Mutating a minibinder against a mycobacterial CHAP domain

The target is a CHAP domain-containing protein from Mycobacteriaceae.

Target sequence: MVEIATGQIGVCETANNGGIPLTRYVHPFAPGSPGVPWCAFFVSWCYLQTTGSRPPWNNPGWVQSIYAWAANNRRLVGTPLRGDMFGLGGNHIGLVARSLRDRIITVEGNTSTGCVRSNERPLTGLWFGRPK

Starting binder sequence: FSEAHAEFMRDPYGHIDAFARENGLEEKTKSMNDDEMGKFVFYAMFKFMHPNGTAEEFEKFLERMMRQ

Modelled complex:
Amino acid sequence: MVEIATGQIGVCETANNGGIPLTRYVHPFAPGSPGVPWCAFFVSWCYLQTTGSRPPWNNPGWVQSIYAWAANNRRLVGTPLRGDMFGLGGNHIGLVARSLRDRIITVEGNTSTGCVRSNERPLTGLWFGRPK
Amino acid sequence: FSEAHAEFMRDPYGHIDAFARENGLEEKTKSMNDDEMGKFVFYAMFKFMHPNGTAEEFEKFLERMMRQ
């Protein structure tokens, strides 16, 4: 998943969550959808590209659905590893590209700049889910 | 976020399973769907962080954690 996600760095939305993120990440799961927040769709798309299969969570566009799947399938983990998902409650989700002692390097869609980008995040307030 | 949150997340199933046992909910958790389990885990987390927390306080916590 991380390799696929890293290849998307620099893909940016237009106004109102439109443009390439809408057509590339959202429409494979929700054809004809208007511009919507797409961080969960991005993770779901990376899963699809990596595995060739649709994600196991019920709603590919909802962070909460991915969290709920991880919780119910005993896929929450305490120590993040490369390839894990990270989340901020039900509000945002991305991928762990590298795990450091007290922080992670990420790849995330629908960031504050409206792009796919890499960030450095402290572990505070994050949950981690192992998709495989 | 508190040290309690970090402790919970360091071993989530250790804390979740203990909470279910303490409340006689072990069998009920076996039949939960994803949405029910997600809410249950947030409740277990909330009570771990705030043992004396009220139902109103939990609803506010849940709103923060489950935004779409």

All structures and binding effects described here are computed predictions, and none has been measured.

1. What does M9L, in helix 1 of the binder, do to the starting design? Result: predicted binding is improved. M9 rests against target W127, while leucine keeps that contact and also meets target G125. Binder Y13 gains a hydrogen bond to the backbone of target R74 as well. The branched, less flexible leucine may fit this surface more snugly. This mutant becomes the reference, the best design so far, on which the next mutations are made and judged.

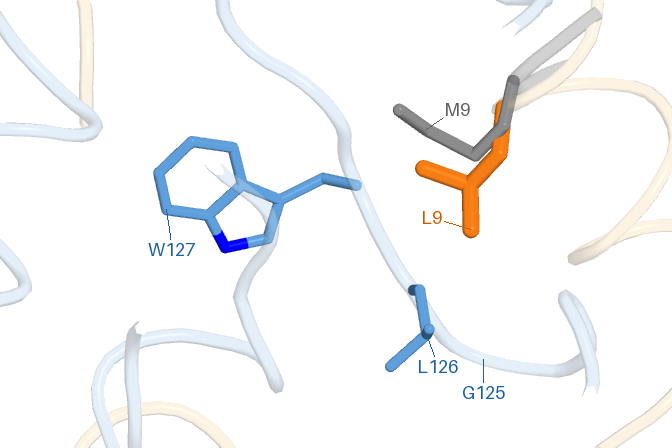
M9L beside target G125, L126 and W127, with the old side chain in gray, the new one in orange and target residues in blue. These views use one predicted model apiece and draw its polar contacts as dashes; some don't hold up in repeat predictions, and the text doesn't count them.

2. What happens with F42W, in binder helix 4? Result: the predicted effect is positive. Phenylalanine lies against target Y67 and G89. Tryptophan retains both, extends to target Q64 and hydrogen-bonds with it. Binder V41 now meets target Y67, while binder Y13 loses its packing against target A71. The larger ring, with its NH donor, plausibly suits a partly polar site in this setting. F42W joins the reference.

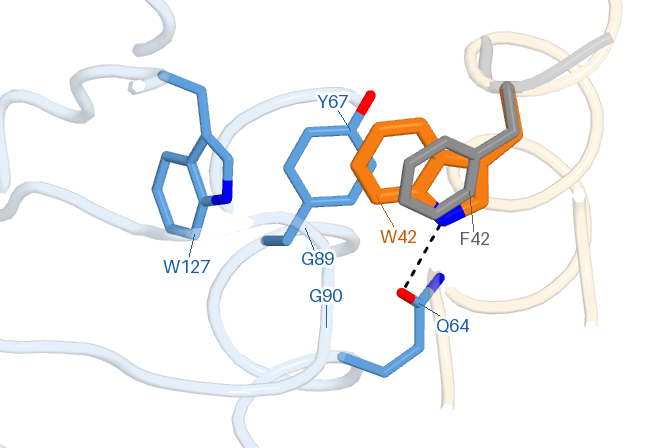
F42W with target Q64, Y67, G89, G90 and W127.

3. How does Y13F, in binder helix 2, fare? Result: a large predicted loss. In the reference, Y13 hydrogen-bonds to the target backbone at A70, A71, R74, R75 and L76, and leans on R74 and L76. The mutant cannot be placed reliably on the target. Since phenylalanine lacks only the hydroxyl, that group probably anchors the binder where a target helix gives way to a loop.

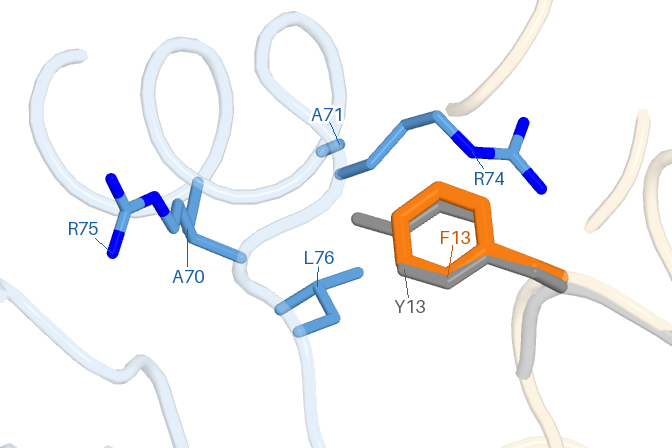
Y13F with target A70, A71, R74, R75 and L76.

4. What follows from M66F, in binder helix 5? Result: predicted binding is greatly reduced. Phenylalanine keeps methionine's contact with target Q64 and adds G90, and binder Y13 regains its packing against target A71. However, hydrogen bonds from binder Y13, M32 and R64 to target R74, N72 and N91, respectively, disappear. The rigid ring may shift the binder enough to disturb distant contacts.

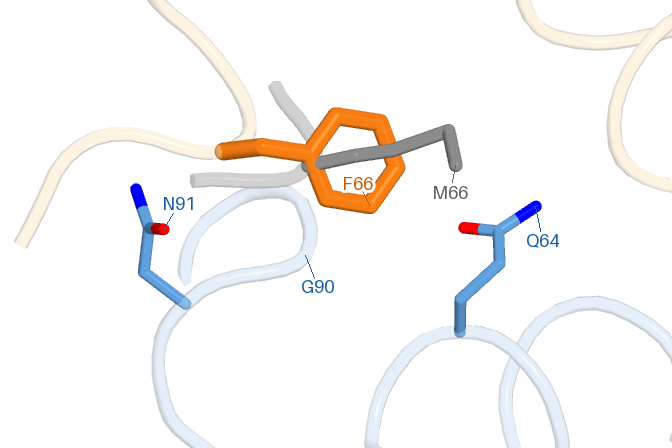
M66F near target Q64, G90 and N91.

5. What is the effect of L9F/D34Y/M65F? Result: the predicted effect is strongly negative. In the reference, L9 covers target G125 and W127, D34 sits against target A68 and W69 and hydrogen-bonds to N72, and M65 pairs its backbone with that of target G90. With aromatic rings at all three positions, no dependable binding mode emerges. Crowding is possible, but no single mutation can be blamed.

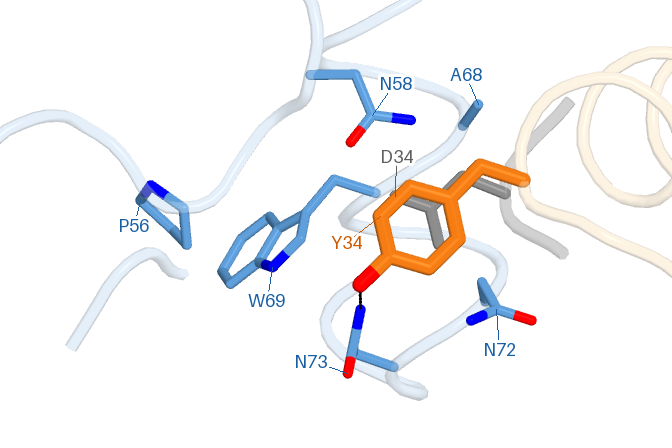
D34Y among target residues including A68, W69 and N72.

6. How does the binder respond to D11N/Y13R/D35E? Result: predicted binding is sharply reduced. D11 has no lasting contact with the target and D35 only grazes target A68, whereas Y13 bonds extensively to the target backbone. The mutant's position is uncertain. Given Y13F, losing tyrosine is the likeliest cause, although the other mutations are not tested separately.

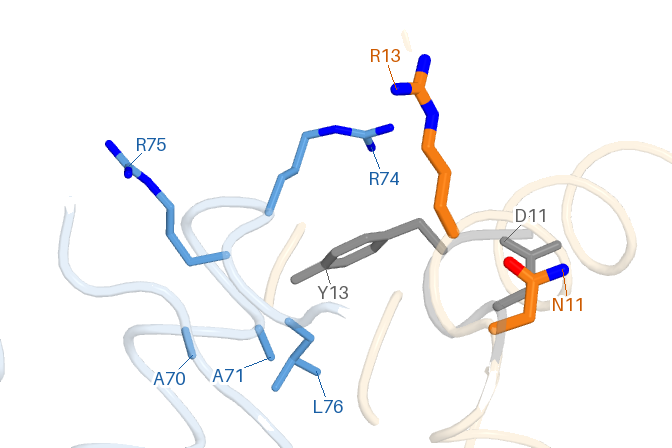
Y13R and D11N with target A70, A71, R74, R75 and L76.

7. What does W42M do? Result: a predicted loss. Methionine still touches target Y67 but gives up tryptophan's contacts with Q64 and G89. Binder V41 also leaves Y67, and the backbone of binder R64 loses its hydrogen bond to target N91. A flexible chain probably supports this region less well than an aromatic ring, and the reference keeps W42.

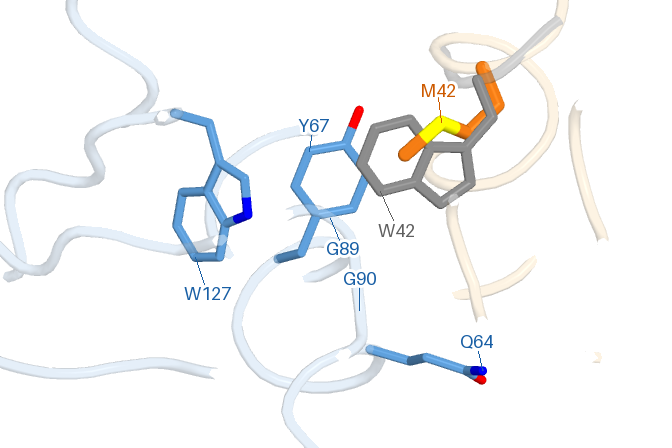
W42M with target Q64, Y67, G89, G90 and W127.

8. What comes of M37L, in binder helix 4? Result: the predicted loss is large. M37 lies across target A71 and N72, but the leucine mutant has no trustworthy placement from which to read new contacts. Both residues are hydrophobic, so shape may be the issue, with the shorter leucine perhaps failing to reach the target helix.

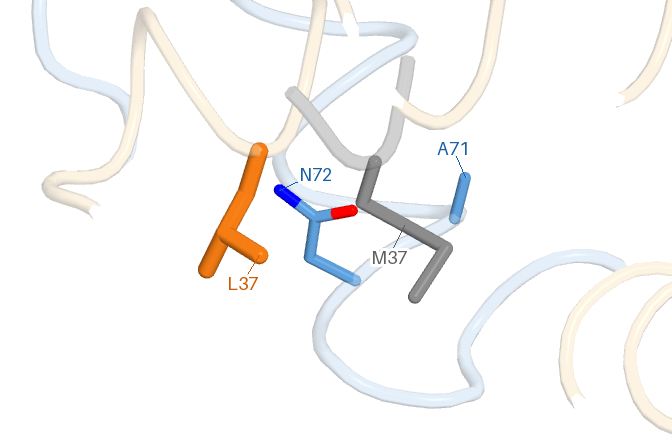
M37L beside target A71 and N72.

9. How does D17T/D35L/R64K compare with the reference? Result: predicted binding is much reduced. D17 forms a salt bridge with target R74, D35 brushes target A68, and R64 bonds to target N91 through its backbone. The mutant finds no convincing position. Neutral threonine cannot keep the salt bridge, which is a plausible cause, though the three effects cannot be separated.

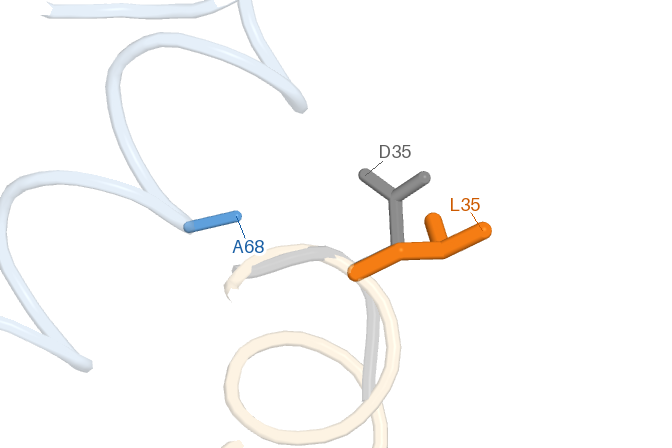
D35L near target A68, with the mutant laid onto the earlier design's pose.

10. What happens with M37F? Result: a predicted gain. Phenylalanine contacts the same target residues as methionine, A71 and N72. Binder Y13 regains its packing against A71 and the backbone of binder Q68 bonds to target N91, while binder M32 loses its backbone bond to N72. A broad, flat ring may cover this part of the target helix better than methionine or leucine. M37F is carried forward.

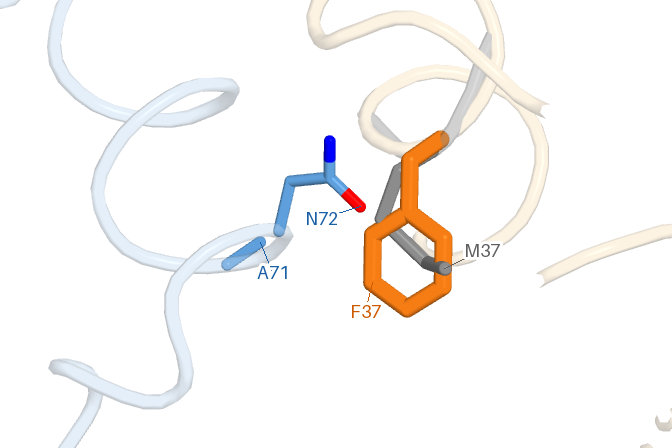
M37F beside target A71 and N72.

11. What is the effect of V41I, in binder helix 4? Result: predicted binding is greatly reduced. Valine touches target Y67, and isoleucine touches both Y67 and A71, while the bond between binder Q68 and target N91 is lost. These small changes do not explain so large a drop, though extra bulk on a stiff, beta-branched side chain may be awkward here.

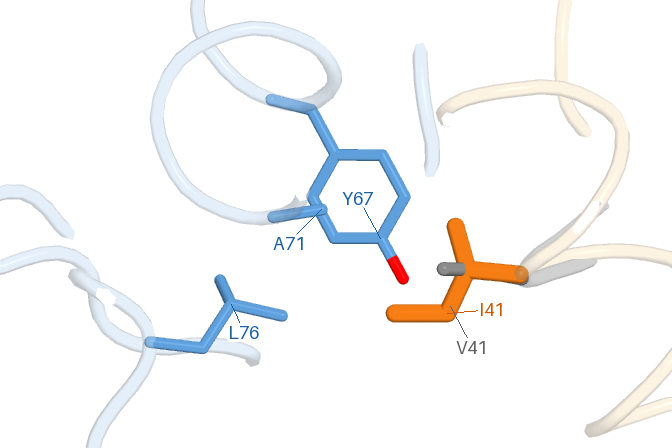
V41I with target Y67, A71 and L76.

12. How does V41M fare? Result: predicted binding is essentially unchanged. Methionine also adds target A71 to the Y67 contact, while binder L9 slips off target G125. An unbranched chain may adapt to the space more easily than isoleucine, but reaching A71 brings no clear benefit in itself. The reference keeps V41.

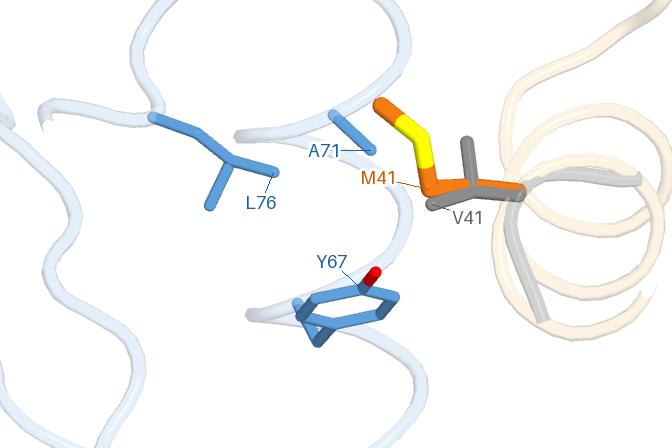
V41M with target Y67, A71 and L76.

13. What does the charge reversal R64E do in binder helix 5? Result: the predicted effect is about neutral. Both arginine and glutamate hydrogen-bond to target N91 through the binder backbone, which probably explains why side-chain charge matters little. The mutation is not kept.

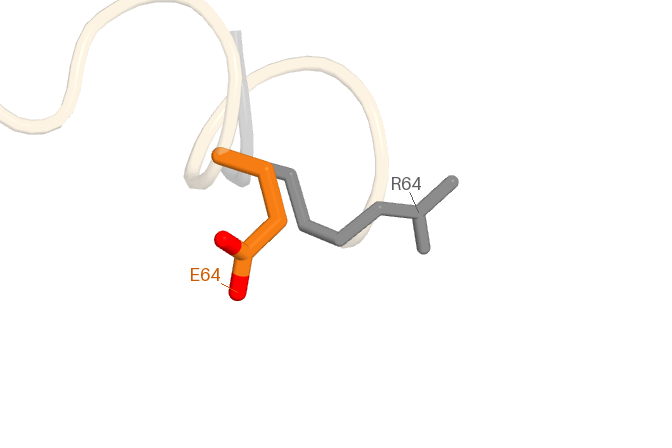
R64E, with no target residue close enough to be drawn.

14. What follows from N33H/D34L/F37S? Result: a large predicted loss. In the reference, N33 skims target N72, D34 hydrogen-bonds to it, and F37 covers it along with A71. The modelled mutant has no reliable binding mode. Leucine lacks aspartate's polar group and serine offers little packing surface, so either or both may be responsible.

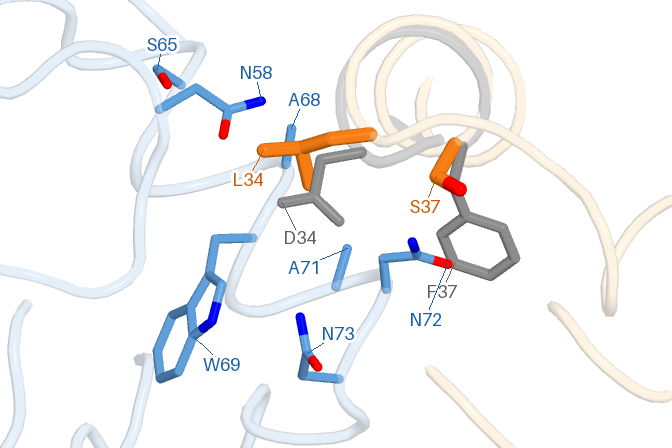
D34L and F37S, laid onto the earlier design's pose, near target residues including A68, W69, A71 and N72.

15. How does the binder respond to F1M/Y13Q/W42F? Result: the predicted effect is strongly negative. Beforehand, F1 rests on target T124 and G125, Y13 holds the target backbone, and W42 meets target Q64, Y67 and G89. Afterwards the binder's placement is unclear. Glutamine can hydrogen-bond but lacks tyrosine's ring and reach, making Y13Q a likely but unproven cause.

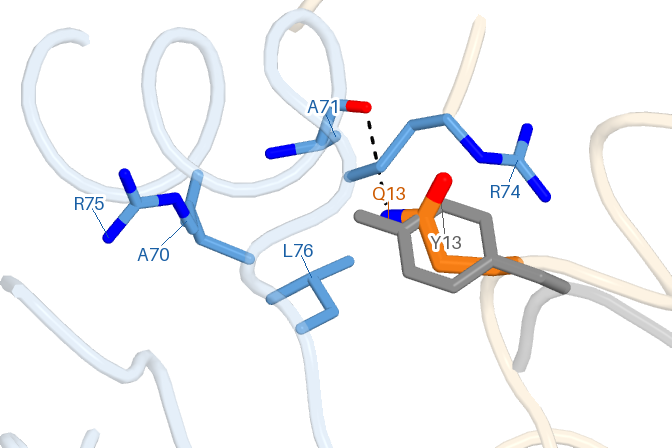
Y13Q with target A70, A71, R74, R75 and L76.

16. What comes of Y13Q/D34N/W42F? Result: predicted binding is again sharply reduced. The mutant gives no dependable complex. It lacks the Y13 hydroxyl, the charge of D34 beside target N72, and the ability of W42 to hydrogen-bond to target Q64. Every mutant without Y13 has fared badly, which points to that position without clearing the others.

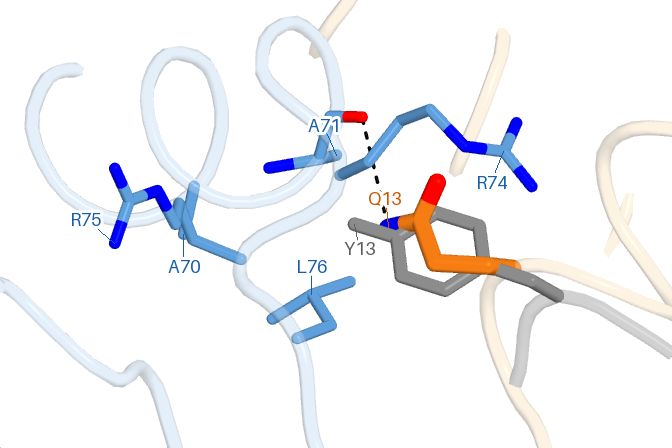
Y13Q in this mutant, beside target A70, A71, R74, R75 and L76.

17. What does N33Q do in the binder loop before helix 4? Result: there is no clear predicted gain or loss. Either amide makes only glancing contact with target N72, so the extra length probably has little to act on. Binder M32 recovers its backbone bond to N72, but the reference stays as it is.

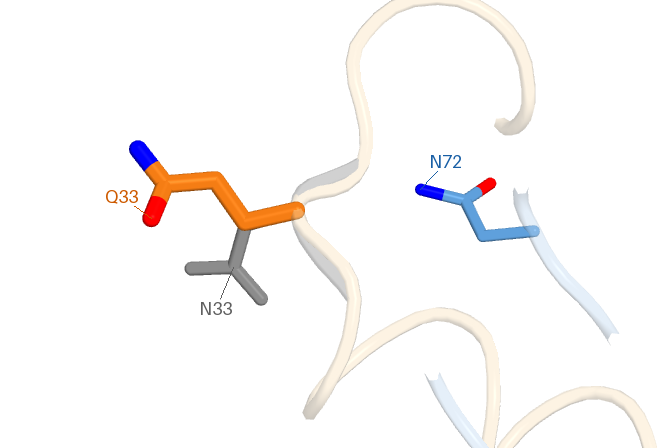
N33Q beside target N72.

18. What is the effect of G14K/V41M/W42F? Result: predicted binding is improved. Position 14, in binder helix 2, has no persistent target contact as glycine or lysine. M41 adds target A71 to the Y67 contact, while F42 keeps Y67 but gives up target Q64 and G89. The backbone bond from binder M32 to target N72 returns, and that from binder Q68 to target N91 goes. Lysine may stabilize the helix better than glycine, and the smaller ring may make room for methionine. V41M alone is about neutral, and no single mutation can take the credit. All three are kept.

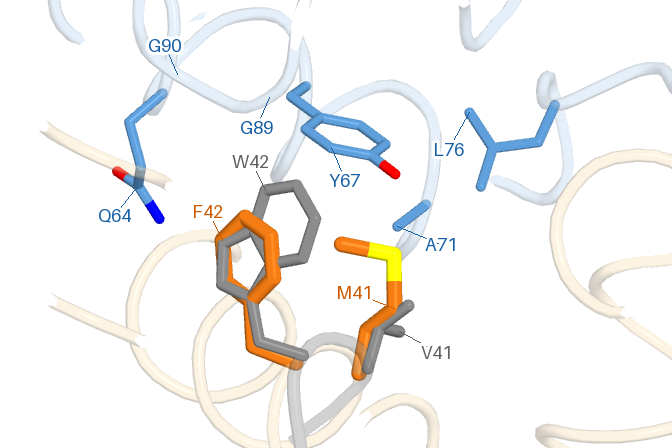
W42F and V41M with target Q64, Y67, A71, L76, G89 and G90.

This last mutant is the best design overall, with a large predicted gain over the start and a confidently modelled interface. It carries M9L/G14K/M37F/V41M, with position 42 back at its original phenylalanine.

Final binder sequence: FSEAHAEFLRDPYKHIDAFARENGLEEKTKSMNDDEFGKFMFYAMFKFMHPNGTAEEFEKFLERMMRQ

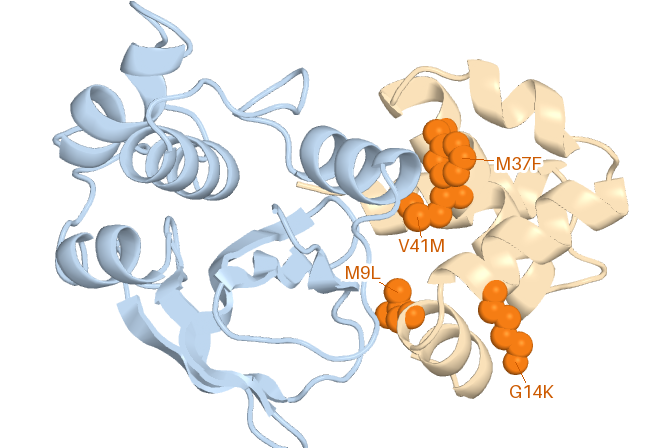
The whole final complex, with the target in pale blue, the binder in pale orange and side chains that differ from the start as orange spheres.

What does this target want from a binder? The predictions most clearly favor tyrosine at binder position 13, hydrogen-bonded to the target backbone at A70, A71 and R74 to L76. They also favor hydrophobic side chains of particular shapes: leucine at 9 against target G125 and W127, phenylalanine at 37 across target A71 and N72, and valine or methionine at 41 with an aromatic ring at 42 against target Y67. Tryptophan is preferred at 42 beside V41, but the best design has phenylalanine alongside M41 and K14.

That design also keeps binder D17 paired with target R74 and binder D34 bonded to target N72, although both aspartates are only ever mutated in combinations. The binder's C-terminal end holds target G90 and N91 through backbone bonds, and positions 33 and 64 tolerate the single mutations tried. The predictions argue against replacing Y13, and against leucine at 37, isoleucine at 41, methionine at 42 and phenylalanine at 66, however conservative those mutations may look.